Substitutions in a minibinder against an Acetobacter DUF1491 protein

The target was a DUF1491 family protein from Acetobacter, modelled with this sequence: MSSDTPPRLRTDLVARALLRQSGLDGRSAMLLRKGDPDAGGILVVLAGRNGEGIVLSQTRTDAGEPAWRRGTGTDPVPPEQIQTYIDRQLQYDPDLWVLEIETTDFSPPFEAILI

Its site combined a proline-rich N-terminal loop, a helix bearing nonpolar residues and arginines, and nearby strand and loop residues.

The starting binder had 90 residues: MTREDRRETAEALEEILRRYHRLGTDEEKARYLMEELARLAAAPNISASIRMFFKILFILAAAGEDLNDIEEELRKSVRYLREEEEDLAN

In silico complex, binder last:
Amino acid sequence: MSSDTPPRLRTDLVARALLRQSGLDGRSAMLLRKGDPDAGGILVVLAGRNGEGIVLSQTRTDAGEPAWRRGTGTDPVPPEQIQTYIDRQLQYDPDLWVLEIETTDFSPPFEAILI
Amino acid sequence: MTREDRRETAEALEEILRRYHRLGTDEEKARYLMEELARLAAAPNISASIRMFFKILFILAAAGEDLNDIEEELRKSVRYLREEEEDLAN
């Protein structure tokens, strides 16, 4: 039975667009790890000045809208906790992409719902 | 989206794809896709998910990404919208 959600864009295209949108906003952005180009998920590290950060993972709202969950919690965490979170997510899902975007306010550089 | 909104969106995409193939150069094709994707993303009657889909493809077209990838994703969206229309008709 088909889902009400729209077709999923290839992940390589989404990752490229996210990196480019971040650059247009003047933020330093890098690809830390390439995942599965067709169907991988995306982790986004919002990295602060001192290396602290928040890791966002893709999700959807109850209404099915695209959203991002703060996998590490609402407050920035030290770099070691960021790496631990990423490593664990990759253990469960080795197809994940990992992007890093520098930020001052720990908000995503793209329009999205944060959960 | 209503069934009618899905049909209208699919028809618009099909027309865009037909006109796209008649253009002579990649520059003309990219400019045309940018303009049409921006228009589709601004439409009031589409879901947030579909709006984000069009915004992402617009960013890629504006950056000069491979037009074949964008075309392929648009064709997939037409199939998706047409399959949803057919399922609702049953």
């Amino acid at each position: 039975m088909s889902s009400d959600t729209p077709p999923r864009l290839r992940t390589d295209l989404v990752a490229r667009a996210l990196l480019r949108q971040s650059g247009l906003d003047g933020r330093s952005a890098m690809l830390l790890r390439k995942g599965d180009p067709d169907a991988g998920g995306i982790l986004v590290v919002l990295a602060g000045r001192n290396g602290e950060g928040i890791v966002l993972s893709q999700t959807r709202t109850d209404a099915g809208e695209p959203a991002w969950r703060r996998g590490t919690g609402t407050d920035p965490v030290p770099p070691e906790q960021i790496q631990t979170y990423i490593d664990r997510q990759l253990q469960y899902d080795p197809d994940l992409w990992v992007l890093e975007i520098e930020t001052t306010d720990f908000s995503p550089p793209f329009e999205a719902i944060l959960i | 989206m209503t069934r009618e909104d899905r049909r209208e969106t699919a028809e618009a995409l099909e027309e865009i794809l037909r006109r796209y193939h008649r253009l002579g150069t990649d520059e003309e094709k990219a400019r045309y896709l940018m303009e049409e994707l921006a228009r589709l993303a601004a439409a009031p009657n589409i879901s947030a998910s579909i709006r984000m889909f069009f915004k992402i493809l617009f960013i890629l077209a504006a950056a000069g990404e491979d037009l074949n990838d964008i075309e392929e994703e648009l064709r997939k969206s037409v199939r998706y919208l047409r399959e949803e229309e057919e399922d609702l008709a049953n």

It met the site mainly through helices 3 and 4 and the loop between them. All structures and binding effects described here were computed, not measured. Each trial was built on and compared with the best design so far, called the reference.

1. Once Y80H and D87R were adopted, the binder was predicted to hold the target more tightly. In helix 4, His80 kept the tyrosine's hydrogen bond to the target's Thr5 backbone and its packing against Pro6 and Pro7, but no longer packed against Thr5. Position 87 had no steady contact in either form, so the contacts left the gain unexplained. Both substitutions entered the reference.

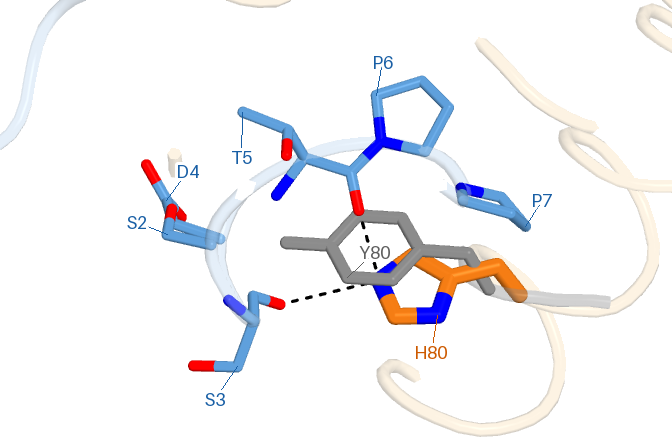
Y80H beside target Thr5, Pro6 and Pro7, with the old side chain gray, the new one orange and target residues blue. Only one of the repeated predictions is pictured each time, with dashes for its possible hydrogen bonds; the text counts only contacts that most of the models share.

2. As a variant of the reference, E73W with K76M was a far weaker binder in the prediction. In helix 4, Glu73 had rested against target Leu9 and Leu13, and Lys76 against target Pro7. The variant could not be placed reliably and was dropped. Tryptophan may have been too bulky, but neither substitution was tested alone.

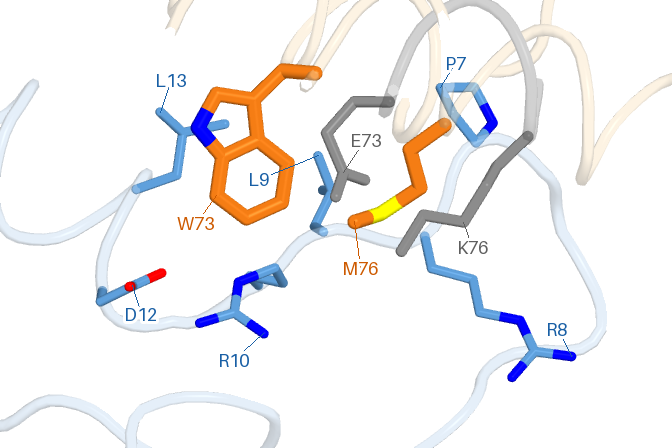
E73W and K76M with target Pro7, Leu9, Arg10 and Leu13.

3. S47L with K76H was a large predicted loss for binding. Loop residue Ser47 had only grazed target Asp4 and Glu65, and no dependable complex emerged for the variant. A second setback involving Lys76 suggested, without proof, that its long side chain suited target Pro7. The reference stood.

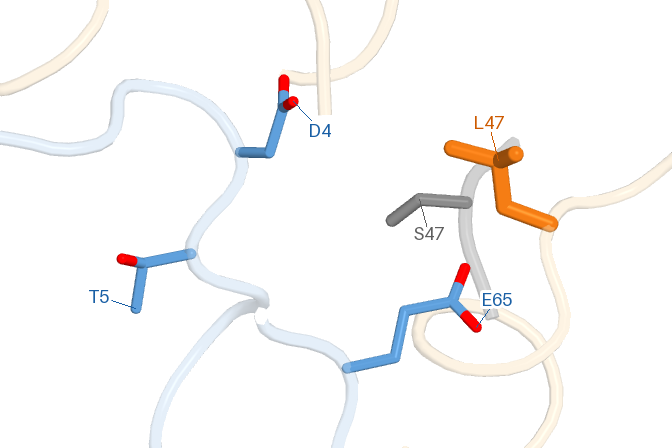
S47L near target Asp4, Thr5 and Glu65.

4. L57V and D66K were evaluated together, and the computed verdict was a large loss. Leu57 in helix 3 had touched target Leu9, while loop residue Asp66 had formed a salt bridge with target Arg16. Lysine there could repel the arginine, though the variant's binding geometry was too uncertain to check. Neither substitution was kept.

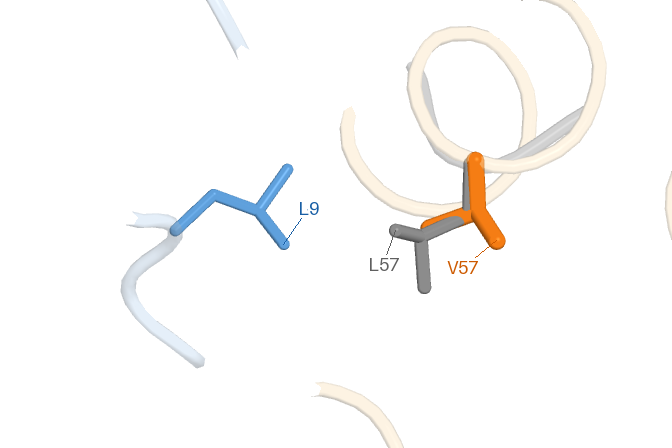
L57V beside target Leu9.

5. In the presence of F53W and E65R, modelled binding appeared diminished. Trp53 in helix 3 preserved packing against target Pro6 and Leu9 and added a hydrogen bond to the Pro7 backbone. Binder Arg65, however, replaced a salt bridge to target Arg20 with a nearby positive charge, making repulsion the likelier cause. The pair was dropped.

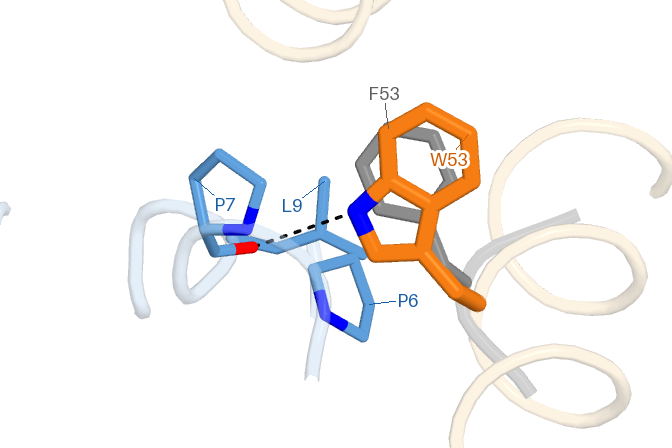
F53W among target Pro6, Pro7 and Leu9.

6. The predicted grip of the R6Y and F53I variant neither tightened nor loosened appreciably. Tyr6 in helix 1 gave up a salt bridge to target Asp4, while Ile53 kept target Leu9 and traded Pro6 for Pro7. Other contacts also lapsed without evident net cost, including Asp66's bridge to target Arg16. The reference was unchanged.

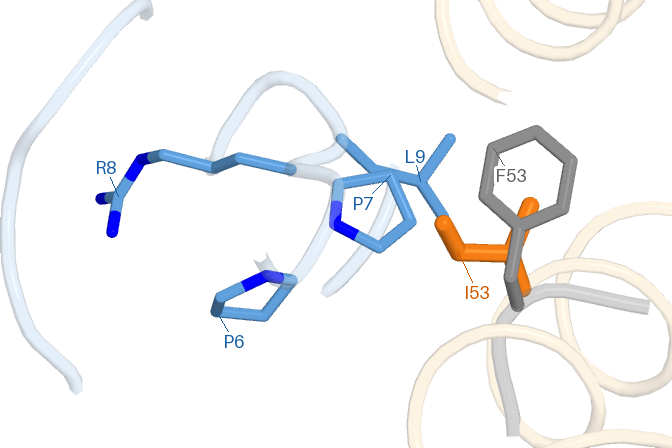
F53I with target Pro6, Pro7, Arg8 and Leu9.

7. Once M1Q and A63M were introduced, the binder was predicted to hold more loosely. Gln1 lost a faint contact with target Asp4, and Met63 in helix 3 lay against target Arg20 as alanine had. Binder Leu60 and Asp66 lost interactions with target Arg16, and Asp69 with target Leu13, so the larger side chain may have unsettled its neighbours. Both substitutions were discarded.

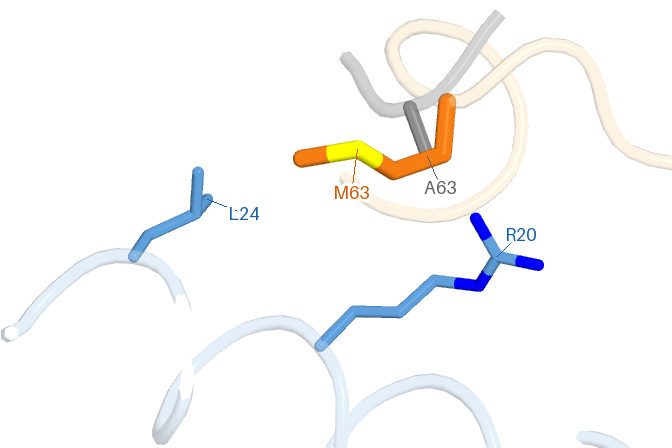
A63M beside target Arg20 and Leu24.

8. As a variant of the reference, R6Q with E84N was predicted to bind about equally well. Gln6 reduced the salt bridge with target Asp4 to a glancing contact. Position 84 in helix 4 went from brushing target Ser3 to hydrogen bonding with the Ser3 and Asp4 backbone. These changes either cancelled or mattered little, and neither was retained.

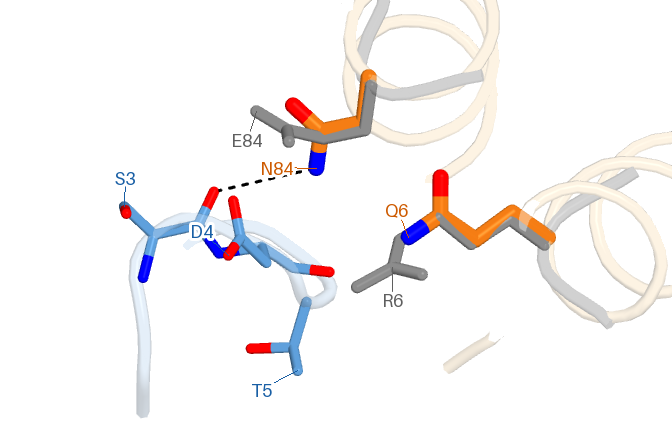
E84N and R6Q with target Ser3, Asp4 and Thr5.

9. R6H with E65W was a large computed loss, and the reference stood. No trustworthy bound arrangement emerged. The substitutions removed the binder charges that had paired with target Asp4 and Arg20. Because Arg6 had already been replaced without net harm, suspicion fell on exchanging the loop's acid for a bulky aromatic ring.

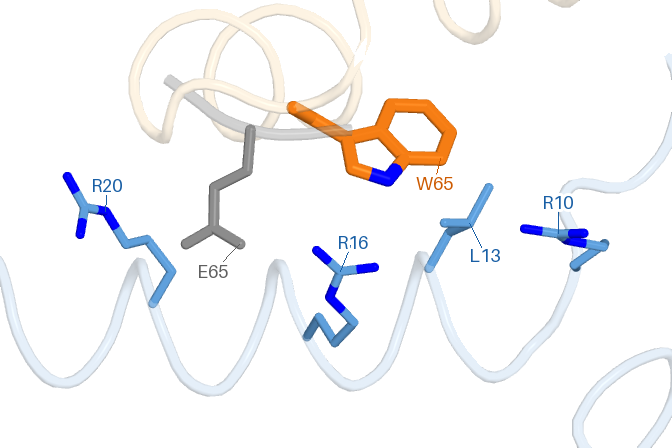
E65W near target Arg10, Leu13, Arg16 and Arg20.

10. For R6Y with E72R, the predicted verdict was a loss. Tyr6 exchanged the bridge to target Asp4 for a hydrogen bond to the Ser3 backbone. Arg72 in helix 4 lost a marginal contact with target Arg10, and Asp66's bridge to target Arg16 lapsed. Added positive charge near these arginines was a plausible cause. Neither substitution was kept.

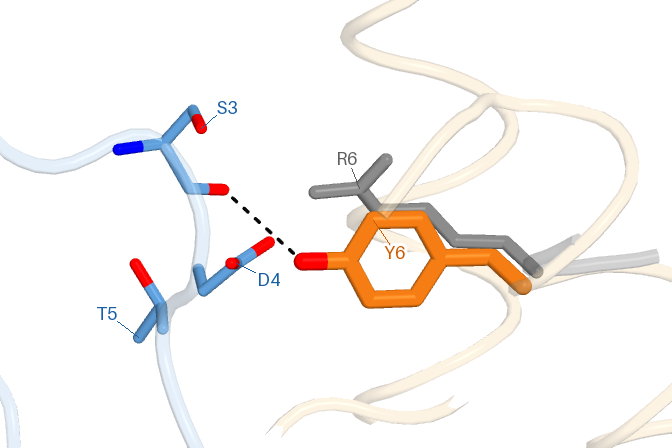
R6Y beside target Ser3, Asp4 and Thr5.

11. In the presence of S49Q and H80E, computed binding appeared diminished. Gln49 in helix 3 kept target Pro66, reached Pro6 and hydrogen bonded to the Gly64 backbone. Glu80 left target Thr5, Pro6 and Pro7 for the Arg8 backbone, while binder Ile50 and Phe53 also lost Pro6. These losses apparently outweighed the new contacts, including those of binder Met1, and the pair was dropped.

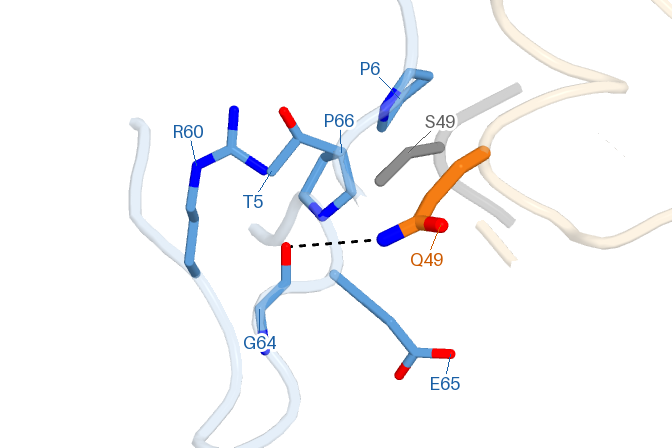
S49Q with target Pro6, Arg60, Gly64 and Pro66.

12. The modelled grip of the I56L and E65M variant loosened. Leu56 in helix 3 kept target Leu9 but exchanged Val14 for Ala17. Binder Met65 settled against target Leu13, abandoning the salt bridge to Arg20. This again suggested a preference for an acid at position 65, although I56L may have contributed. The reference stood.

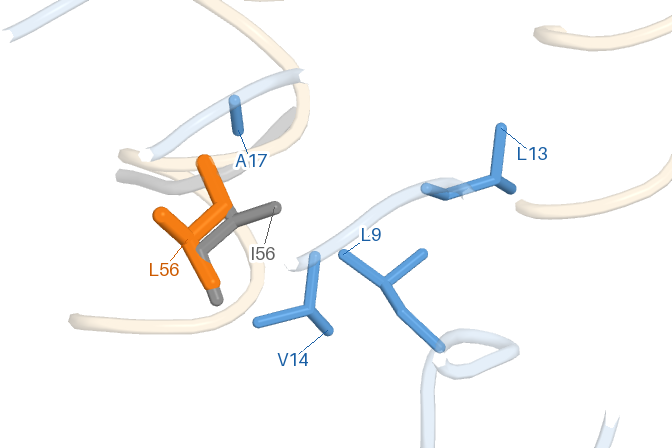
I56L among target Leu9, Leu13, Val14 and Ala17.

13. Once S49D and H80K were introduced, the binder was predicted to hold more tightly. Asp49 kept target Pro66, added packing against Thr5 and formed a salt bridge with target Arg60. Lys80 preserved histidine's contacts and also hydrogen bonded to the target's Pro6 backbone. Charge pairing and a flexible donor could each have helped, and both substitutions entered the reference.

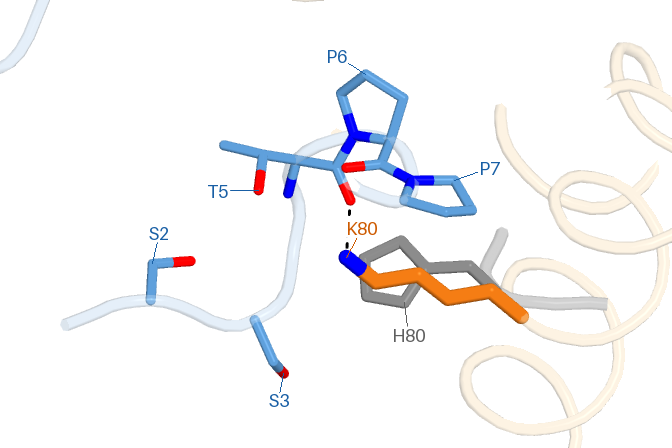
H80K beside target Thr5, Pro6 and Pro7.

14. As a variant of the reference, D66T with K80Q was a far weaker predicted binder. Thr66 lost the bridge to target Arg16. Gln80 lost the hydrogen bonds to target Thr5 and Pro6, only skimming Pro7 and Arg8. Weakening both ends of the interface at once may explain the size of the loss. Both were discarded.

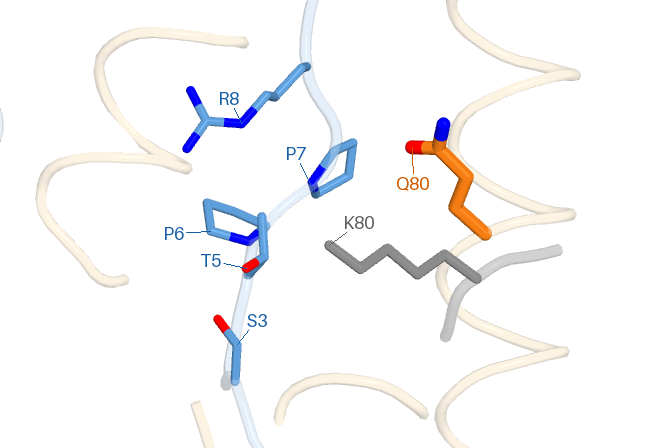
K80Q with target Thr5, Pro6, Pro7 and Arg8.

15. M52S with L60Q was a large loss for predicted binding. In helix 3, Met52 had contacted target Pro66, and Leu60 had nestled among target Leu13, Arg16 and Ala17. Polar replacements probably suited this packing poorly, but the variant gave no reliable complex to inspect. The reference was unchanged.

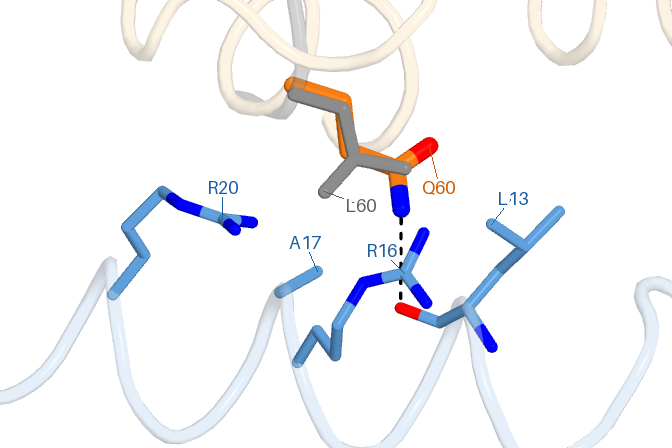
L60Q near target Leu13, Arg16, Ala17 and Arg20.

16. K80L and R87K were evaluated together, and the computed verdict was a loss. Leu80, whose side chain cannot donate hydrogen bonds, merely brushed target Thr5 and Pro6, and Asp49 lost its packing against target Thr5. Position 87 still had no steady contact, making K80L the likelier cause. Neither was retained.

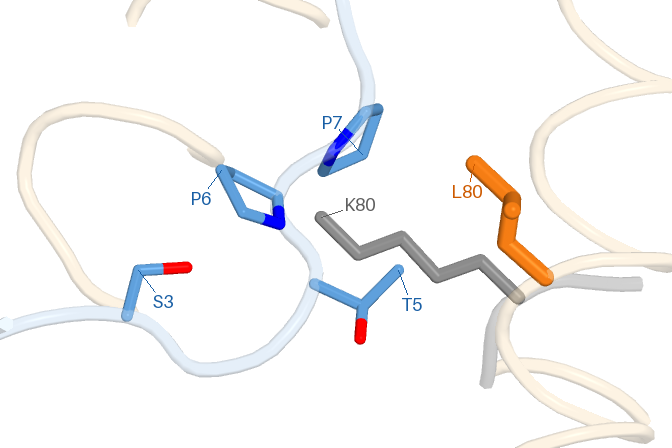
K80L beside target Ser3, Thr5, Pro6 and Pro7.

17. In the presence of I50W and E84V, predicted binding appeared enhanced. Trp50 in helix 3 kept target Pro6, extended across Thr5 and hydrogen bonded to the Asp4 backbone. Binder Lys80 gained a further hydrogen bond to target Thr5, while Val84 lost a faint contact with target Ser3. The broad, hydrogen-donating indole was the probable contributor, though it was not isolated. Both substitutions were carried forward.

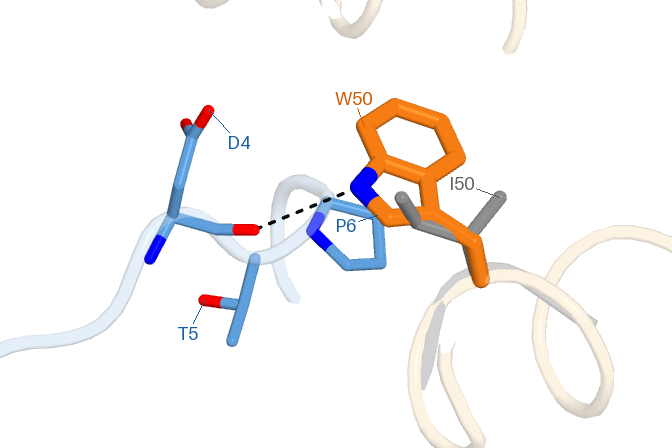
I50W with target Asp4, Thr5 and Pro6.

The best design came from trial 17 and was predicted to bind far better than the start, with a confidently modelled interface. It carried S49D, I50W, Y80K, E84V and D87R: MTREDRRETAEALEEILRRYHRLGTDEEKARYLMEELARLAAAPNISADWRMFFKILFILAAAGEDLNDIEEELRKSVRKLREVEERLAN

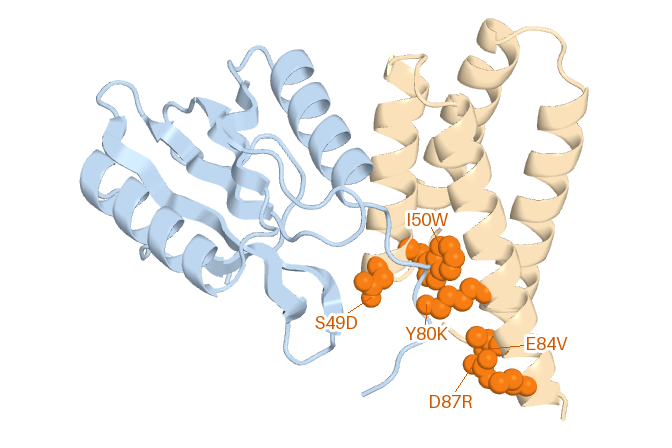
The whole final complex, with the target pale blue, the binder pale orange and side chains differing from the start as orange spheres.

Because substitutions came in pairs, preferences at single positions remained inferences. Along the target's N-terminal loop, the predictions favored side chains that both packed against proline and donated hydrogen bonds to the backbone, namely binder Trp50 and Lys80. Over target Leu9, Leu13, Val14 and Ala17, they favored keeping the binder's nonpolar Phe53, Ile56, Leu57 and Leu60, with some tolerance at position 53. A small Ala63 and the packing of Glu73 and Lys76 also appeared worth preserving.

Around this core, the predictions favored acids facing the target's arginines: binder Asp49 for Arg60, and binder Glu65 and Asp66 for Arg20 and Arg16. They argued against removing the loop acids, adding positive charge near those arginines, making the core polar, or placing residues at position 80 that gave up the hydrogen bond to the target's Thr5 backbone.